# Design review: a minibinder against a Flavobacteriaceae restriction endonuclease

The starting design was a helical minibinder of 76 residues, set against a strand, a loop and a helical stretch of a restriction endonuclease from Flavobacteriaceae.

Target sequence: MPCSKLSKANNLNDFLSLCNHIKKLPYGRTKNRSDYVSVLKENKGTCSTKHAFLKQVAIENNQDKVLLFIGIYKMNNSNTKGVGDVLQQNNLEYIPEAHTYLKINNTTLDITRSTTSGESFKNVLLVETEILPNDIGDFKIEFHKNYIKQWLLNDNLNHKFEDIWHIRELCIAALST

Starting design: SLEEILKLIKEEVKITTQGQIIELIAKSLFAFKDNPEFDELAERAFQILVDHYGEEEGERLMALALLRFKVLIKNQ

Computed backbone of the complex, before any changes:
């Protein structure tokens, strides 16, 4: 039970206290972006690693009502400050972006940051699916890419997949300080 | 064997979450990737999903299991 053991070594003995601790950790990529155990070893994390870590602790403690999800939402300037110029320059209203979160007793819990952007991704959610902690790596990437490829076909957009993926990377870079 | 794996899938679909059954099916398909019974496993696993979740949800879950299988193949 490695995630539960690491939590106890950090004096985090109940799930609510653990959620609050993880929420307060700085947002940031760990050395191995899919190794969710690193959240407490490096004391930072992303939506993927923070929520996957919490799901793993729930698994280790037989908490079957805690579910891990990825969702694809419409990332735009209204919900994600800083991406509007990149989107406008490329004639895009939004880019489908992946987000990882929990559902506990059917209620969404997102503890990515102590603060919010002021808008819920749920209002612009396109699709979501339950995943397991190890799915935040290659599966999440392939799920996201597959959605974008289908989106380009279905909406008859003139962009190639590779161009959209590059534009997405520019949007993400624009969010960095 | 095929029948042993299908029995496990049929039992597990009743007591596991959607994410868990998707993983089990994908790993089962991966174990059968070079087996002549691969297509039969895929067809019968799909039918188990349809029988439990209905046609629409079963199709969605099978598509996700196949995507996970594709990732397993790429990473072998």
């Amino acid at each position: 039970m490695p995630c539960s053991k690491l939590s106890k070594a950090n004096n985090l003995n109940d799930f609510l206290s653990l959620c609050n601790h993880i929420k307060k950790l700085p947002y940031g990529r760990t050395k191995n972006r899919s190794d969710y155990v690193s959240v407490l070893k490096e004391n930072k994390g992303t939506c993927s690693t923070k929520h996957a870590f919490l799901k793993q602790v729930a698994i280790e403690n037989n908490q079957d009502k805690v579910l891990l999800f990825i969702g694809i939402y419409k990332m735009n300037n209204s919900n994600t400050k800083g991406v509007g110029d990149v989107l406008q320059q490329n004639n895009l209203e939004y880019i489908p972006e992946a987000h990882t979160y929990l559902k506990i007793n059917n209620t969404t819990l997102d503890i990515t940051r102590s603060t919010t952007s002021g808008e819920s991704f749920k209002n612009v959610l396109l699709v979501e699916t339950e995943i397991l902690p190890n799915d935040i790596g290659d599966f999440k990437i392939e799920f996201h890419k597959n959605y974008i490829k289908q989106w380009l076909l279905n909406d008859n957009l003139n962009h190639k997949f590779e161009d959209i993926w590059h534009i997405r990377e520019l949007c993400i870079a624009a969010l960095s300080t | 064997s095929l029948e042993e794996i299908l029995k496990l899938i049929k039992e597990e679909v009743k007591i596991t979450t959607q994410g868990q059954i998707i993983e089990l099916i994908a790993k089962s398909l991966f174990a059968f990737k070079d087996n002549p019974e691969f297509d039969e496993l895929a067809e019968r696993a799909f039918q188990i999903l349809v029988d439990h979740y209905g046609e629409e949800e079963g199709e969605r879950l099978m598509a996700l299991a196949l995507l996970r299988f594709k990732v397993l193949i790429k990473n072998q």

All structures and outcomes were computed rather than measured, with each effect judged by comparing predicted interfaces.

The binder sat on two neighbouring patches. At the first, its loop residue T17 hydrogen-bonded to target E130, as did Q18 and G19 of helix 2 through backbone bonds, while its E23 rested against target L132. At the second, helix 4 laid L64, L67, R68 and V71 across target D138, F139, E142 and F143. Binder R68 and K74 formed salt bridges with target D135 and E142 respectively, and binder N75 hydrogen-bonded to target D138.

## 1. L67→T and N75→D

The first candidate combined L67→T and N75→D in binder helix 4, and predicted binding was greatly reduced. The leucine had covered target F139 and F143, and the asparagine had bonded to target D138, but the mutant could not be placed reliably. Threonine offers less nonpolar surface and aspartate could repel D138, so either might have been responsible. Neither was kept.

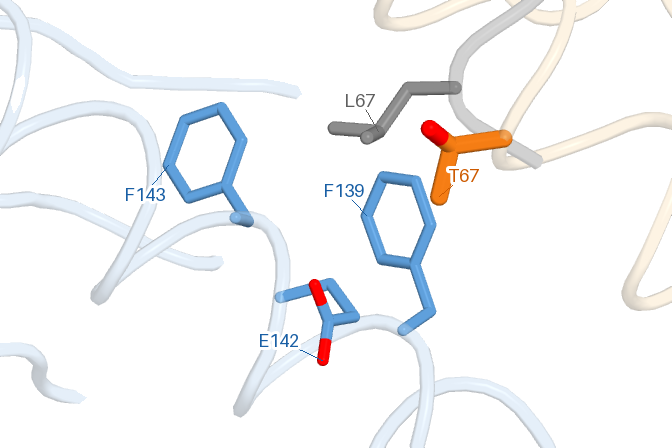
Binder L67→T, with the old side chain in gray, the new one in orange, and target F139, E142 and F143 in blue. These views use one predicted model apiece and draw its polar contacts as dashes; the text counts only contacts that most of the models share.

## 2. L64→K and K70→E

Together, L64→K and K70→E in helix 4 were predicted to be very harmful. Binder L64 had leaned on target F143, whereas K70 had only grazed target E142, and afterwards no dependable binding arrangement emerged. A charge against the aromatic ring and an acid near E142 were both plausible causes. The starting design remained the best design so far.

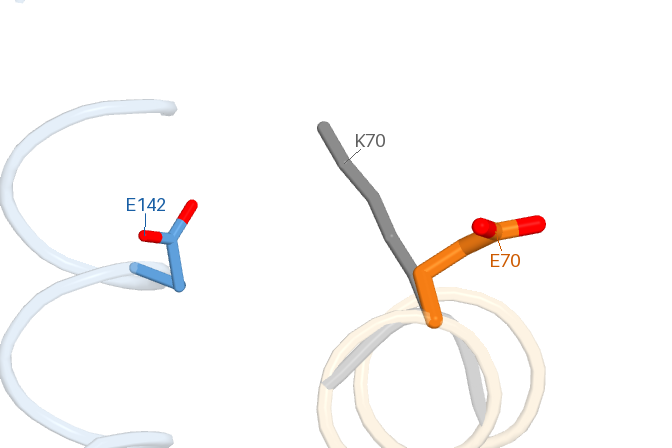
Binder K70→E near target E142, with the candidate laid onto the earlier design's pose.

## 3. G19→A

With G19→A alone, in helix 2, predicted binding was greatly improved. Alanine kept the backbone hydrogen bond to target E130 and added packing against target E130, I131 and L132, while binder T17 also settled against E130. The methyl group probably filled a small gap, and alanine's preference for helices may have helped. This candidate became the best design so far.

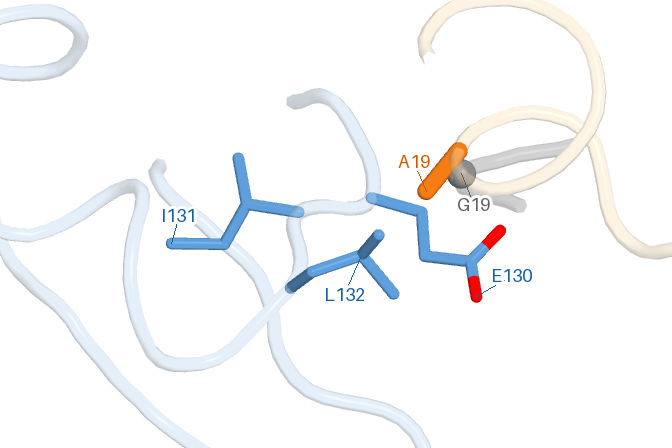
Binder G19→A beside target E130, I131 and L132.

## 4. E23→L and L67→I

Pairing E23→L in helix 2 with L67→I in helix 4 left predicted binding essentially unchanged. Binder L23 touched target L132 as the glutamate had. Binder I67 retained target F139 and E142 but exchanged F143 for N146, suggesting that another large nonpolar side chain could serve here. The pair was not carried forward.

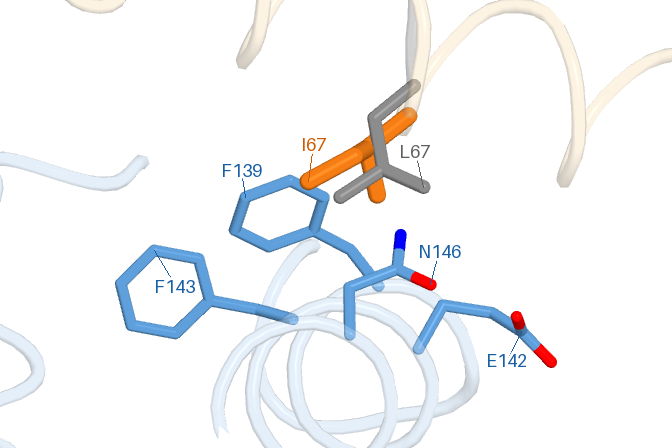
Binder L67→I with target F139, E142, F143 and N146.

## 5. D34→N

The binder loop mutation D34→N was predicted to be harmless, with no clear gain. Neither residue made lasting contact with the target, which fitted the lack of effect from removing the charge. The best design so far kept D34.

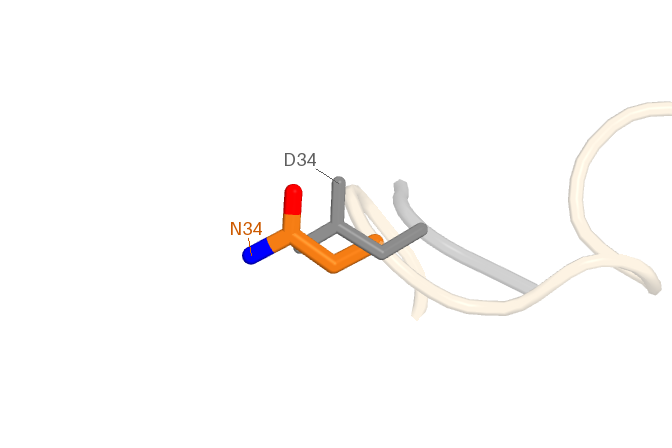
Binder D34→N, with no target residue close enough to draw.

## 6. L67→K

L67→K in helix 4 sharply reduced predicted binding and was discarded. Leucine had lain against target F139, E142 and F143, whereas the lysine candidate had no convincing placement. This single mutation showed the position's sensitivity: the two rings apparently needed a nonpolar partner, and having E142 nearby did not make a positive charge acceptable.

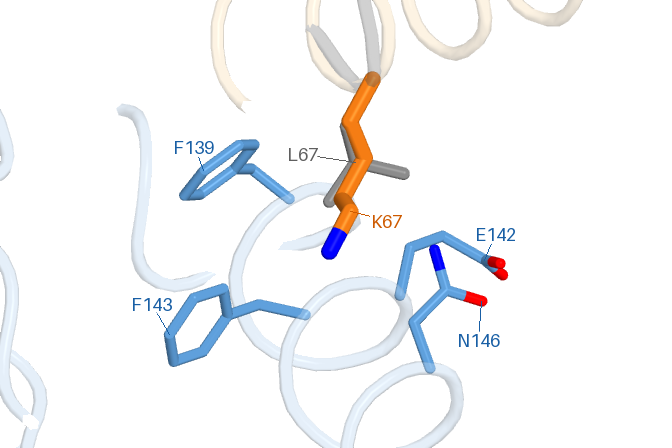
Binder L67→K, overlaid on the earlier design's pose, with target F139, E142, F143 and N146.

## 7. T17→S and I73→L

A candidate carrying T17→S in the loop and I73→L in helix 4 had reduced predicted binding. Serine preserved the hydrogen bond to target E130 but lost threonine's packing against it. Binder position 73 had no stable target contact in either form. The missing methyl group was a reasonable explanation, although the mutations were not separated. Both were dropped.

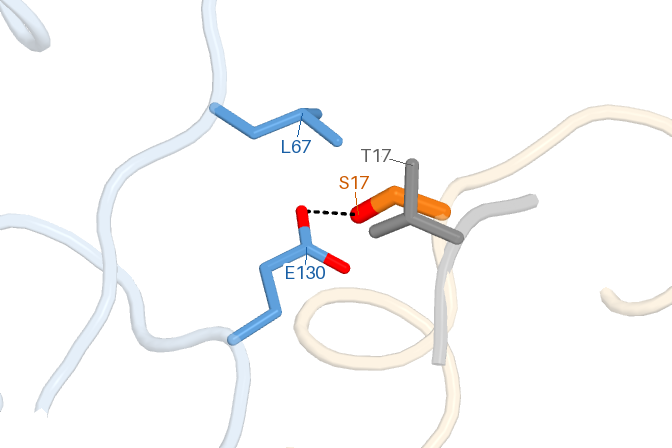
Binder T17→S near the target's L67 and E130.

## 8. L67→T and V71→A

Predicted binding was much reduced by L67→T with V71→A, both in helix 4. Binder L67 had contacted target F139, E142 and F143, and binder V71 had contacted target D138 and E142. With both side chains shortened, the binder's position became uncertain, perhaps because too much packing was lost. L67→T had now appeared in two heavy losses, though never alone. The pair was rejected.

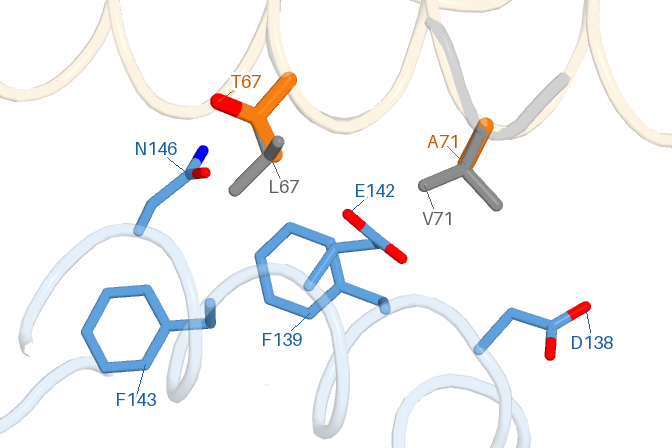
Binder L67→T and V71→A, placed on the earlier design's pose, with target D138, F139, E142, F143 and N146.

## 9. A31→R

After A31→R in helix 2, predicted binding was about the same. Even the long arginine found no consistent partner on the target, just as alanine had found none. The mutation was not retained.

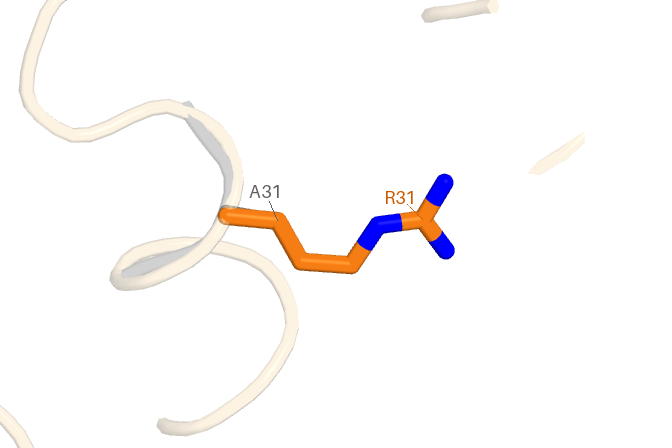
Binder A31→R, with no target residue within drawing range.

## 10. A19→G and K74→E

Combining A19→G in helix 2 with K74→E in helix 4 was predicted to be strongly harmful. Glycine kept its backbone bond but gave up packing against target E130, I131 and L132, undoing the gain of candidate 3. At binder position 74, a salt bridge to target E142 became a close approach of two negative charges, a likely further cost that was not isolated. Binder T17 gained a contact with the target's own L67, which did not compensate. Neither mutation was kept.

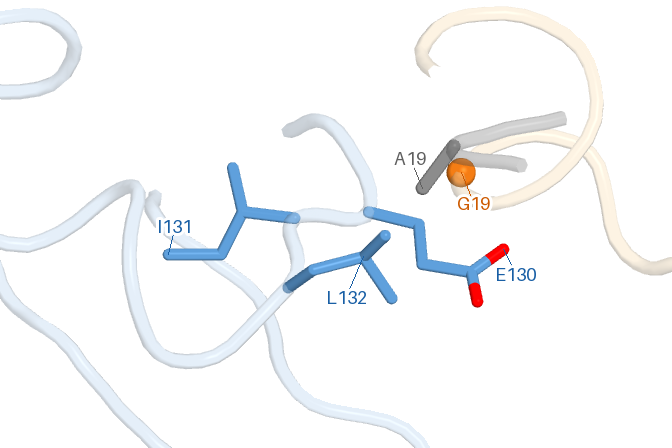
Binder A19→G beside target E130, I131 and L132.

## 11. A63→E

A63→E in helix 4 was predicted to be helpful. Neither alanine nor glutamate held a persistent contact with the target, so the contacts did not explain the gain. The mutation joined A19 in the best design so far.

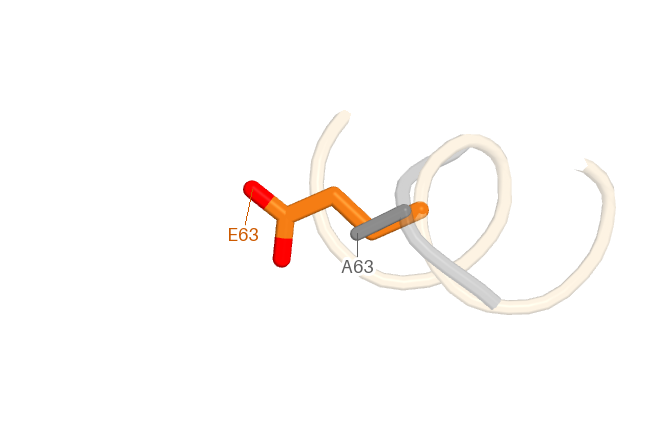
Binder A63→E, with no target residue near enough to show.

## 12. L2→I

Predicted binding was effectively unchanged by L2→I in helix 1. One nonpolar side chain replaced a similar one, and neither engaged the target steadily. The binder kept L2.

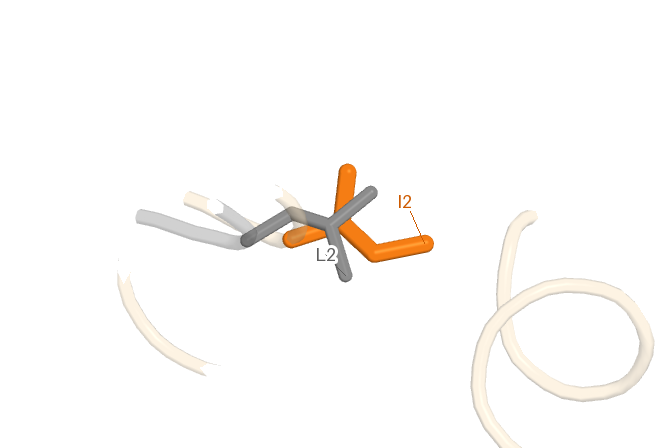
Binder L2→I, with no target residue close enough to appear.

## 13. D34→N and L72→K

D34→N in the loop, this time with L72→K in helix 4, improved predicted binding. Neither position had a regular target contact before or after. The only new feature was binder E23 approaching the like-charged target D135, which did not explain an improvement. Since D34→N alone had been neutral in an earlier design, L72→K was the likelier contributor, but it was never tested by itself. Both were carried forward.

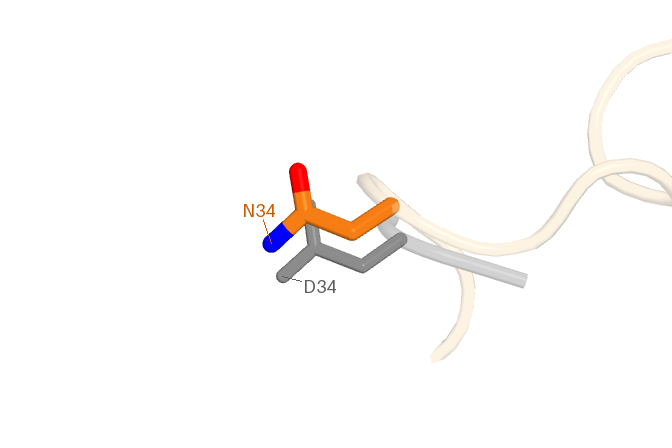
Binder D34→N, with no target residue near enough to include.

## 14. I22→A and L64→I

The combination of I22→A in helix 2 and L64→I in helix 4 was predicted to be helpful. Binder L64 had touched only target F143, while isoleucine reached target T129 and F139 as well. Binder position 22 made no sustained target contact either way. Isoleucine, which branches nearer the backbone, may have fitted this surface better, though an indirect effect of I22→A could not be excluded. Both entered the best design so far.

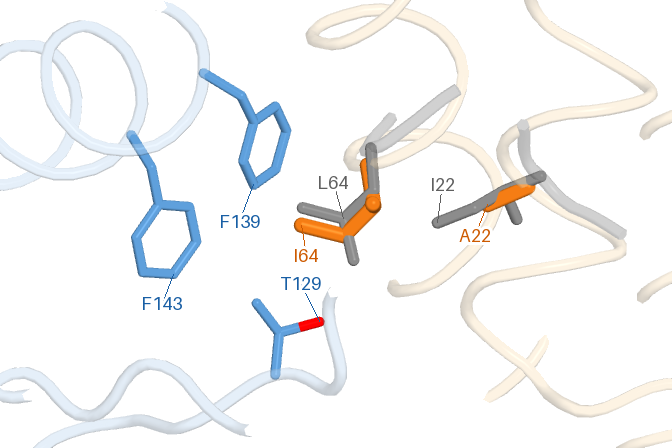
Binder L64→I and I22→A, with target T129, F139 and F143.

## 15. I64→F

I64→F in helix 4 reduced predicted binding. Phenylalanine still met target T129 and F143 but lost F139. The rigid ring probably fitted less well despite its larger nonpolar surface, and the binder kept I64.

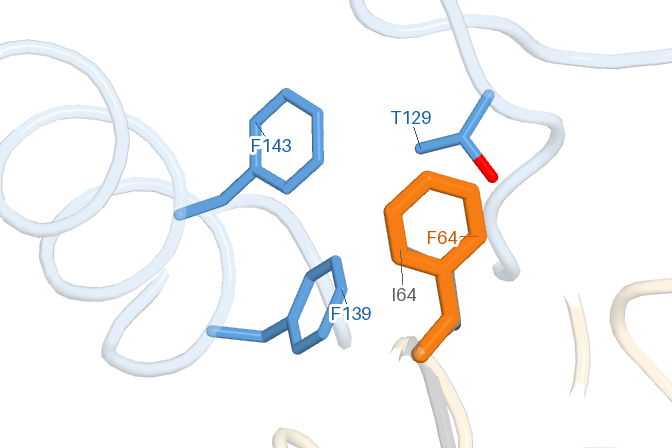
Binder I64→F with target T129, F139 and F143.

## The final design and what the target wants

Candidate 14 was the best overall, carrying G19→A, I22→A, D34→N, A63→E, L64→I and L72→K. Its predicted binding was greatly improved over the start, and its confidently modelled interface also included a hydrogen bond from binder R60 to target T129.

Final design: SLEEILKLIKEEVKITTQAQIAELIAKSLFAFKNNPEFDELAERAFQILVDHYGEEEGERLMEIALLRFKVKIKNQ

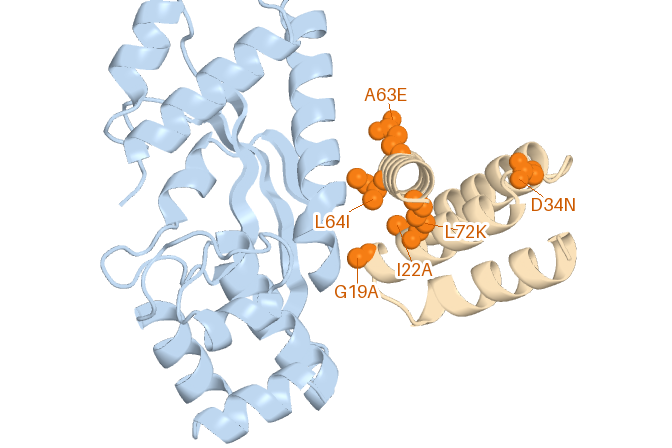
The final complex, with the target in pale blue, the binder in pale orange and side chains that differ from the start as orange spheres.

Around target E130 to L132, the predictions favored hydrogen bonds from binder positions 17 to 19, supported by close packing. Alanine rather than glycine at 19 was the clearest gain, and threonine appeared preferable to serine at 17.

Over target F139 and F143, they favored branched nonpolar side chains on the binder: isoleucine at 64 and leucine, or possibly isoleucine, at 67, with valine alongside at 71. Binder R68, K74 and N75 supplied positive or neutral polar partners for the surrounding target acids D135, E142 and D138, although none was tested alone. Binder E63 and K72 accompanied gains that the contacts did not explain.

The predictions argued against lysine at binder position 67 and phenylalanine at 64. With less certainty, because the mutations came in pairs, they also argued against lysine at 64, smaller side chains at 67 and 71, and acids at 70, 74 or 75 facing an already acidic surface.